# Reshaping a nanobody against a Thalassospira polysaccharide deacetylase

The target, a polysaccharide deacetylase from Thalassospira: MGTWDDLRAELDCWAQSDKHATMWWRDDDAVSPTPQLEEILSCERSYHVPLALAVIPGKVEIDLVERLVETLDTRVLQHGWRHENHAPADRKKQELDDVRSTESVLADVQSGFDVLTARFASRFLPVMVPPWNRIAPGVMAGLPDIGLRGVSTFGARTQPCPVPGLLQVNTHIDVIDWRGTRGFVGEAACLDAMIAHLHQRRTGAVDEDETTGLLTHHLVHDVPTTAFLHDLFSFEHSALNWQAIAGVFPWQ

The starting nanobody: EVQLVESGGGVVQPGGSLRLSCAASGFTLSNYKMYWYRQAAGIERELIASIAPRGLTYYADSVKGRFTISRDNSENTMYLQMNSLRAEDTGLYYCVKIDFSPPFFGIIRLVWGQGTLVTVSS

The predicted pose of the binder on its target:
Amino acid sequence: MGTWDDLRAELDCWAQSDKHATMWWRDDDAVSPTPQLEEILSCERSYHVPLALAVIPGKVEIDLVERLVETLDTRVLQHGWRHENHAPADRKKQELDDVRSTESVLADVQSGFDVLTARFASRFLPVMVPPWNRIAPGVMAGLPDIGLRGVSTFGARTQPCPVPGLLQVNTHIDVIDWRGTRGFVGEAACLDAMIAHLHQRRTGAVDEDETTGLLTHHLVHDVPTTAFLHDLFSFEHSALNWQAIAGVFPWQ
Amino acid sequence: EVQLVESGGGVVQPGGSLRLSCAASGFTLSNYKMYWYRQAAGIERELIASIAPRGLTYYADSVKGRFTISRDNSENTMYLQMNSLRAEDTGLYYCVKIDFSPPFFGIIRLVWGQGTLVTVSS
């Protein structure tokens, strides 16, 4: 069972190796400046933990554009097109699917990319965050042509570039118990997931260079989830480094 | 040095047609996603069309079916064919290049041409 002492012990191992245990923070489903969004933006300001906000381009409101100008360094990633399920009823939900023609799906992706470029300019980093963390291989192969240079889903990556020109950096800790209560997954579970990916990076069981990602969904957060985020973001250790979002994807 | 030079603007009656050109220099046009934007007086710039390196196109709803983006890679030139023009199409039309190259390190920057004026009036 994951504890704060267990996390400290893993981070001590990183410090002994003279390495930084790098982390990043992605939050999904933003469209407007809701009270729930304000809560996580206040964490970015108070704790100086950089935030990547996966914005649904087909639903984004101008008020969000205006609000993000006032943030320290909140960056925008692309969350599909309209976050609509196109998978058949007998399959897991997926917007960027293999049922519609690849060209039709890529037209949606291009519409979203162009909207975010126009609205957010330099705050938009060209990273696809597929709704439900699922994307058909043919669609992924077409992302670089549209202008996307990164992709972020969930779980330890098996390779840094799943297709030429596209860098993958995922998230590894999900704070929501989606298959259970749809509330906070629990402190021990979050810490276990964080320690597991950090440990696997340090020991070579997974790609050491993949920054360990925290995944949140501000619209679903309950009081225990919010309390855990405050505890996590206030936790200090010399090896722990919450990366600036532009640095999470080392383009070249 | 990157340069984008638009031409082909002018005065046309409603229902008429115009073809805009964007001559590009300092880069290979077909390697980059390219855009047409327009700006009416007192209004923010509007994205109207784009073309990706492999030819996938996008059109804003306001122009879909009436405008066609294309390019001639041998002449390093992009085009916008505008048919069935309306008064609301009046504005300054810009050729725009997206830039991902270092030193921007994944920051999207837009490089703008000077624009060519299209006036649709009876």

The site centres on a target helix carrying Q110, F113, D114 and T117. Binder K33, Y35 and S50 converge on target D114, while CDR2 lies against target Q110 and D145. CDR3 covers a more hydrophobic surface, running from target F113 and T117 to the loop residues F124, P126 and R149.

Numbering is sequential along each chain and follows no antibody scheme. All structures and binding changes here are computational predictions, not experimental observations.

## P53R+G106V

Binding after P53R+G106V is predicted to be much stronger than in the starting design. In CDR2, proline only rests against target D145, whereas arginine adds a salt bridge and a hydrogen bond between the backbones. In CDR3, glycine merely grazes target L125, P126 and W251, while valine brings a hydrophobic side chain against target A246 and W251.

Nearby, binder F104 picks up target A246 and G247, and the backbone of binder F105 bonds to target R149, although binder K33 and A52 lose some contacts. Either change could account for the gain, and both are carried forward.

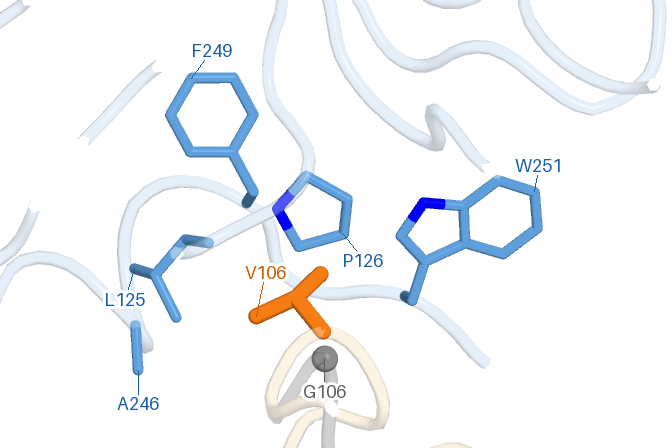
G106V, with the old residue in gray, the new in orange, and target L125, P126, A246, F249 and W251 in blue. Here and below, any dashes link polar atoms that lie close in one sampled model; only those that persist from model to model count as bonds in the text.

## R53P+I108L

R53P+I108L is flagged as probably much looser than the best design so far. Restoring proline removes that position's salt bridge and backbone hydrogen bond to target D145. Leucine meets target F124 and P126 just as isoleucine does, but binder F105 loses its backbone bond to target R149.

Binder K33 and Y35 recover some contacts, apparently too little to compensate. We cannot divide the loss between the two changes, and neither is kept.

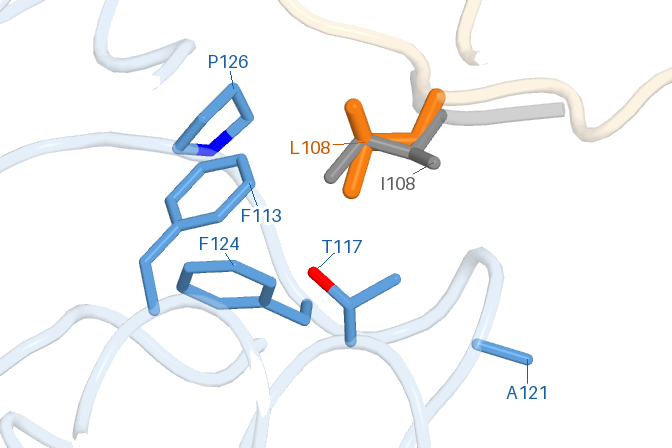
I108L beside target F113, T117, A121, F124 and P126.

## I108R

With I108R in the binder, the computed verdict is much worse binding. The isoleucine sits against the nonpolar rings of target F124 and P126, where a long, charged side chain is plausibly a poor fit. The variant cannot be placed reliably, so there are no new contacts to confirm that reading. Binder I108 stays.

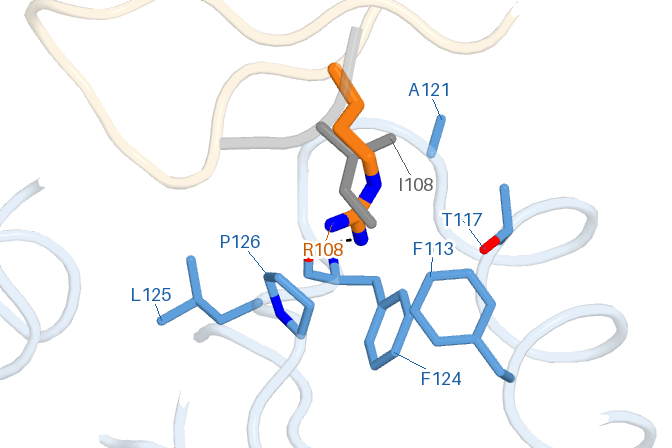
I108R with target F113, T117, F124 and P126 among its surroundings.

## A52S+R53P

Under A52S+R53P, interaction with the target is predicted to be favoured over the best design so far. Alanine hardly reaches target Q110, D145 and I146; serine, only slightly larger, contacts D145 and hydrogen-bonds to it. The salt bridges from binder R53 and R54 to that aspartate disappear. In exchange, binder K33 regains its packing against target Q110 and its bond to the target I146 backbone, and binder Y35 bonds to target D114 again.

Those same recoveries accompany R53P+I108L, so they seem insufficient alone. A small hydroxyl beside a rigid proline may simply suit this acidic spot. The pair is kept, leaving A52S+G106V relative to the start.

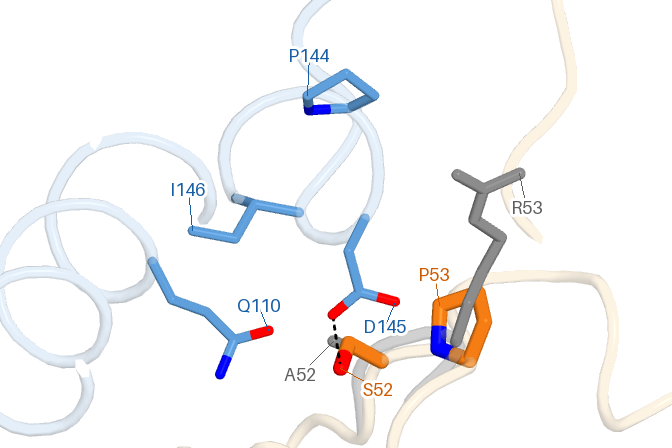
A52S+R53P next to target Q110, P144, D145 and I146.

## F104N+F105D

Modelled binding after F104N+F105D is much weaker. Binder F104 lies across target A246, G247 and P250 and shares a backbone hydrogen bond with target W251. Asparagine keeps the P250 contact and bonds to the A246 backbone, but gives up the rest. Aspartate at binder 105 preserves the backbone bond to target R149.

Binder V106 also loses target F249, and binder I107 loses target A246. Exchanging both rings for small polar groups probably loosens this whole stretch of CDR3, and the phenylalanines stay.

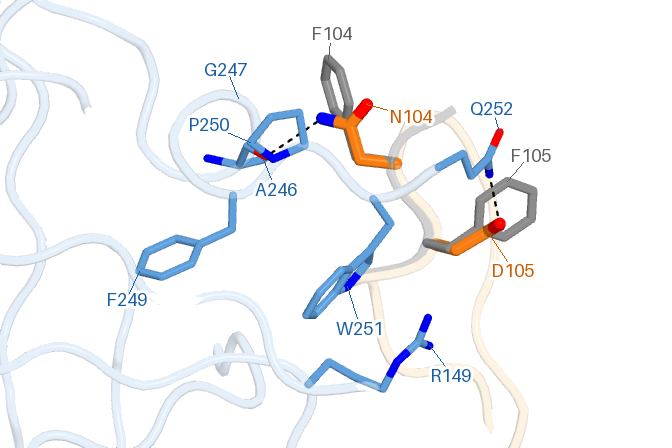
F104N+F105D near target R149, A246, G247, P250 and W251.

## I98L

The prediction flags I98L as probably tighter than the best design so far. This CDR3 residue leans on target F113 before and after, so the contacts alone do not explain the gain. Moving the branch one carbon farther from the backbone may let it sit more comfortably against the ring. L98 is carried forward with S52 and V106.

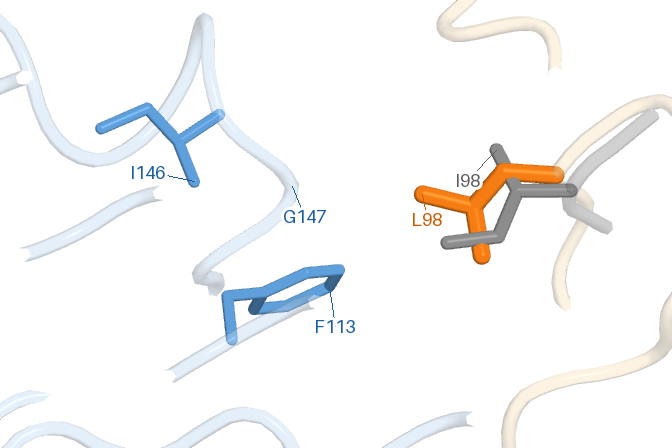
I98L with target F113, I146 and G147.

## P53R+V106W

The computed verdict on P53R+V106W is a large loss of binding. Arginine again forms a salt bridge with target D145 and now bonds to the target P144 backbone, but it also approaches the like charge of target R149. Tryptophan trades valine's contact with target A246 for a broad spread over target R149, F249, P250 and W251, including hydrogen bonds to the backbone.

Meanwhile, binder K33 loses its packing against target Q110, and binder F105 its bond to target R149. Repulsion, crowding or both may outweigh the added contacts. Neither change is kept.

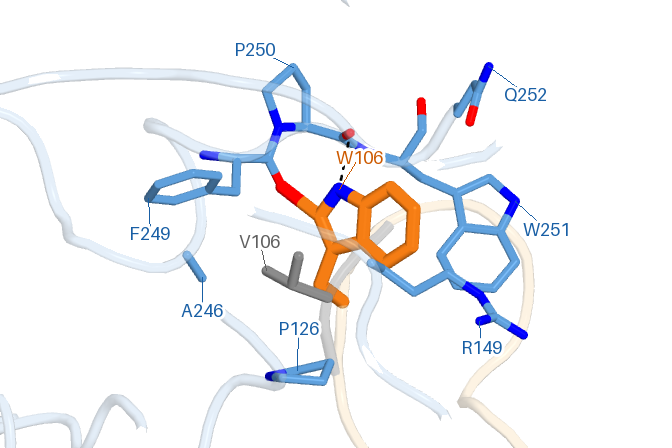
V106W among target P126, R149, A246, F249, P250 and W251.

## S50K+F100Q

Under S50K+F100Q, interaction is expected to be strongly disfavoured. Binder S50 hydrogen-bonds to target D114, and binder F100 rests against target P126 and R149. The variant's placement is too uncertain to say what replaces these contacts.

Lysine might look attractive beside an aspartate, but binder K33 already pairs with that charge, and a second long cation could crowd the site. Losing the ring may cost something too. Both changes are dropped.

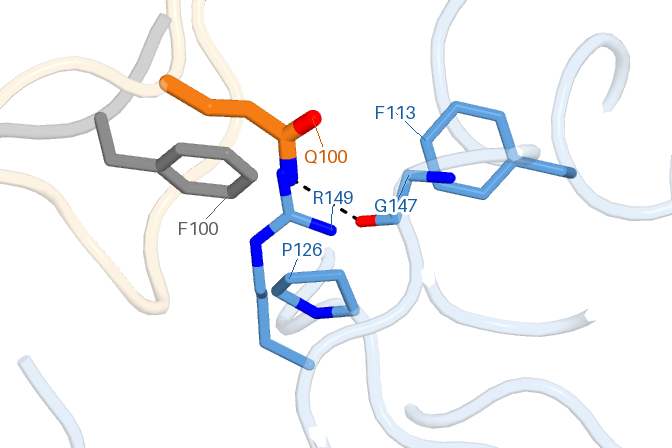
F100Q alongside target F113, P126, G147 and R149.

## S52Y+L56V

S52Y+L56V is predicted to be far looser than the best design so far. Binder S52 bonds to target D145, while binder L56 spans target L106, Q110 and I146 and bonds to Q110 through its backbone. No dependable arrangement emerges for the variant. Tyrosine may be too large for the serine's space, or valine too short to cover the leucine's patch, and neither is retained.

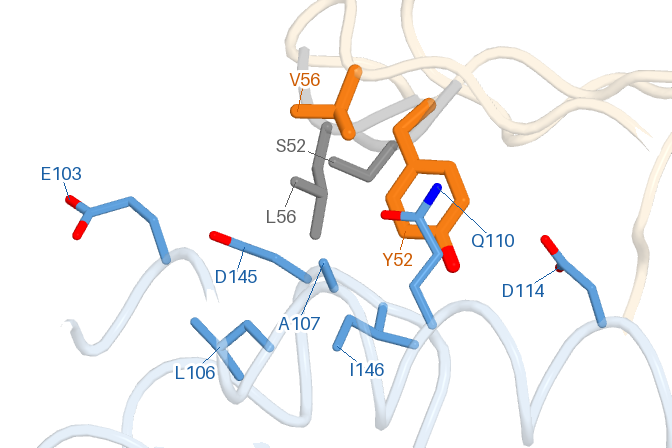
S52Y+L56V facing target L106, Q110, D114, D145 and I146.

## F100A+L110Y

With F100A+L110Y in the binder, computed binding worsens sharply. Alanine loses target P126 and scarcely reaches target R149. Tyrosine lies against target T117 as leucine does, finding no new partner for its extra bulk.

Binder I108 gains target F113, but binder K33 loses its hydrogen bond to target Q110, binder F105 its bond to target R149, and binder V106 its contact with target A246. The gap left by the ring is a plausible cause, though tyrosine may contribute. The pair is set aside.

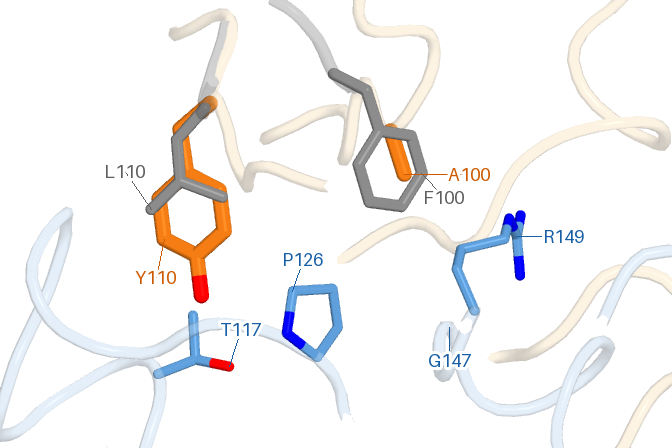
F100A+L110Y with target T117, P126, G147 and R149.

## F100Q

Under F100Q alone, interaction is predicted to be disfavoured. Glutamine hydrogen-bonds to target R149 and the target G147 backbone, and binder P102 and I108 pick up target W251 and F113, respectively. However, the ring's contact with target P126 goes, as does the bond from binder F105 to target R149.

New hydrogen bonds must repay the cost of shedding water, and here they apparently cannot replace aromatic packing. The loss is smaller than with S50K+F100Q, suggesting that S50K does harm of its own. F100 stays.

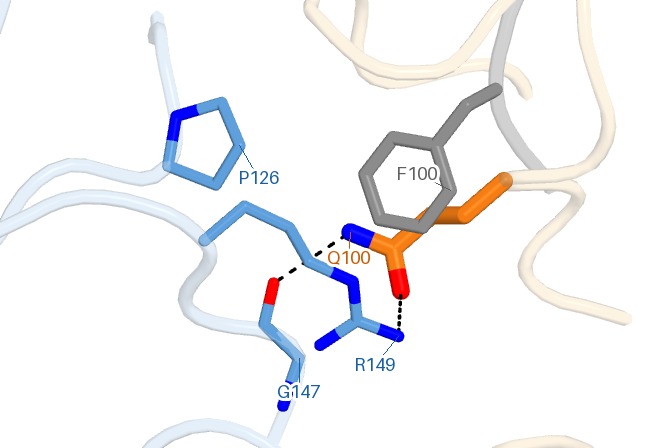
F100Q against target P126, G147 and R149.

## I108R on the A52S+I98L+G106V background

Predicted binding after I108R is weaker on this background too, though less severely. This time the arginine can be placed: it keeps target P126 and hydrogen-bonds to target T117 and the backbones of target A121 and F124. It gives up isoleucine's packing against F124.

Despite some added packing elsewhere, binder Y35 lets go of target D114 and binder K33 no longer packs against target Q110. Polar bonds again seem a poor exchange for a hydrophobic fit, and I108 is retained.

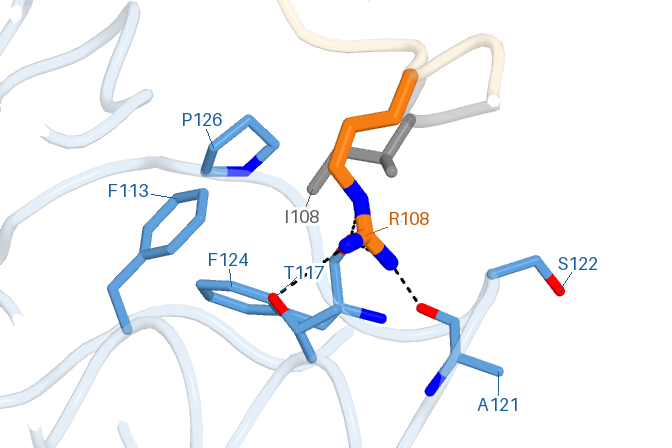
I108R beside target F113, T117, A121, S122, F124 and P126.

## R54S+F100Y

R54S+F100Y is flagged in the prediction as probably indistinguishable from the best design so far. Serine keeps the backbone bond to target D145 and replaces arginine's packing there with another hydrogen bond. Tyrosine preserves the ring's contacts with target P126 and R149 and adds a bond to the target G147 backbone.

Both look tolerated, although opposing effects could cancel. With no clear gain, neither is carried forward.

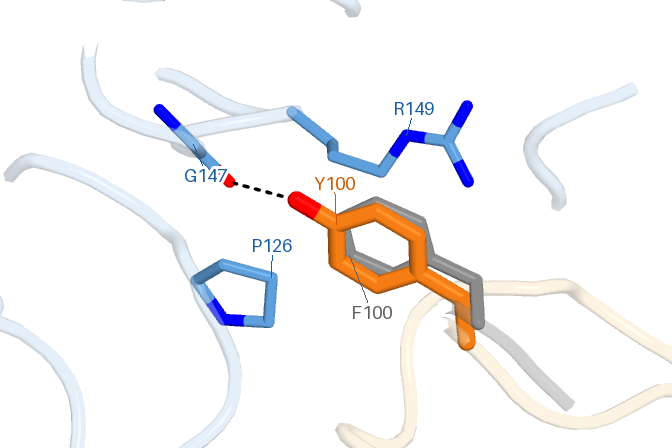
F100Y next to target P126, G147 and R149.

## L98H+L110I

The modelled verdict on L98H+L110I is much worse binding. Binder L98 and L110 normally cover target F113 and T117, on the same face of the helix. The variant has no trustworthy docked position, so any explanation is tentative. Histidine may be too polar beside the phenyl ring, or isoleucine's branching may fit poorly against the threonine. Both leucines stay.

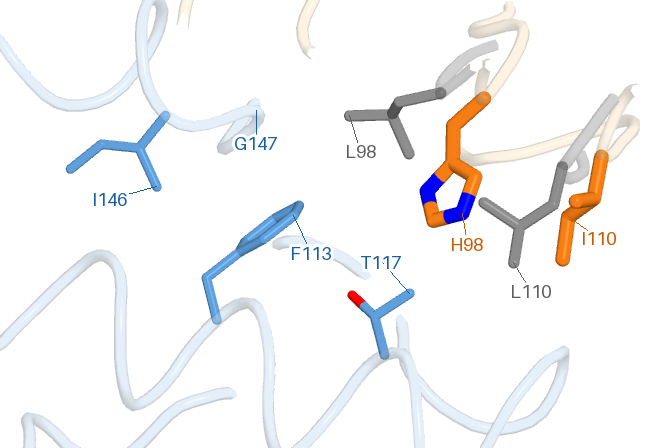
L98H+L110I, with the variant laid onto the earlier design's pose, near target F113, T117, I146 and G147.

## F105E

Under F105E, interaction with the target is expected to be disfavoured. Binder F105 engages target R149 through its backbone, so its side chain might seem free to vary. Glutamate, however, switches to target R75, making a backbone hydrogen bond and a salt bridge while approaching the like charge of target D73.

Binder V106 loses target A246 and F249, as binder P102 and I107 find new partners. The charge probably draws the loop into a less favourable arrangement, and the change is dropped.

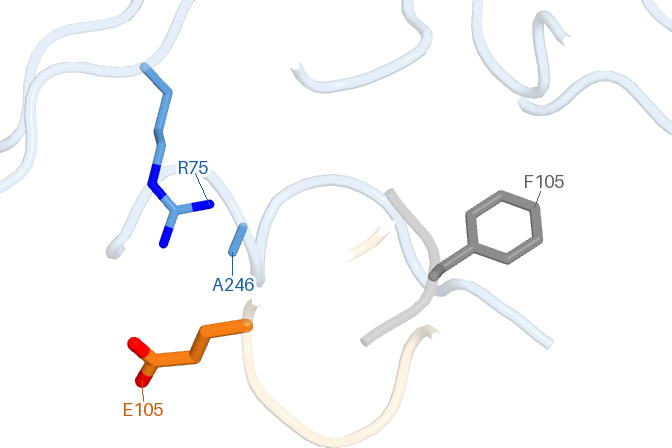
F105E, with the old binder laid onto the new pose, beside target R75 and A246.

## A52S+I98L+G106V

The best design overall carries A52S+I98L+G106V. Its interface is modelled with confidence, and it is predicted to bind much more strongly than the start.

Its sequence: EVQLVESGGGVVQPGGSLRLSCAASGFTLSNYKMYWYRQAAGIERELIASISPRGLTYYADSVKGRFTISRDNSENTMYLQMNSLRAEDTGLYYCVKLDFSPPFFVIIRLVWGQGTLVTVSS

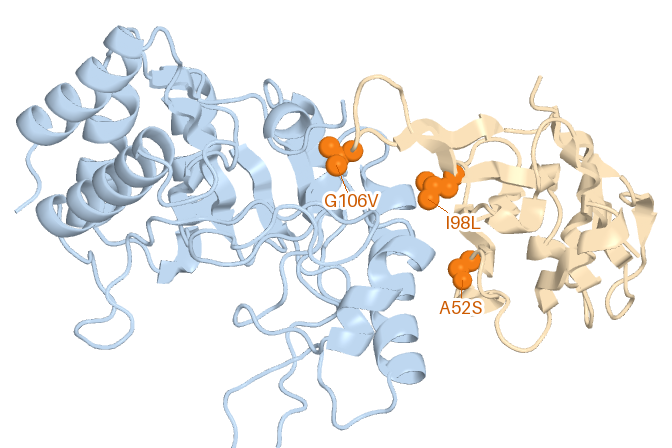
The whole complex, with the target in pale blue, the binder in pale orange and the side chains changed by A52S+I98L+G106V as orange spheres.

## What this target wants from a binder

The predictions favour a closely fitted polar region beside a hydrophobic one. On the polar side, binder K33, Y35 and S50 surround target D114, and binder L56 covers target L106, Q110 and I146. Target D145 is best served here by a small hydroxyl at binder 52 with proline at 53. Arginine at 53 appears in both a gain and a loss, so its salt bridge is no guarantee.

In CDR3, the favoured design puts leucines at 98 and 110 against target F113 and T117, and isoleucine at 108 against target F124 and P126. Binder 100 appears to need an aromatic ring over target P126 and R149. The phenylalanines at binder 104 and 105 and a compact valine at 106 go with a loop seated against target A246, F249 and R149.

The predictions argue most directly against arginine at binder 108, glutamate at 105 and glutamine at 100, each tested alone. Large side chains at binder 50, 52 and 106 also look risky, though that evidence comes from paired changes. Across these designs, added hydrogen bonds and salt bridges rarely improve predicted binding when they displace existing hydrophobic packing.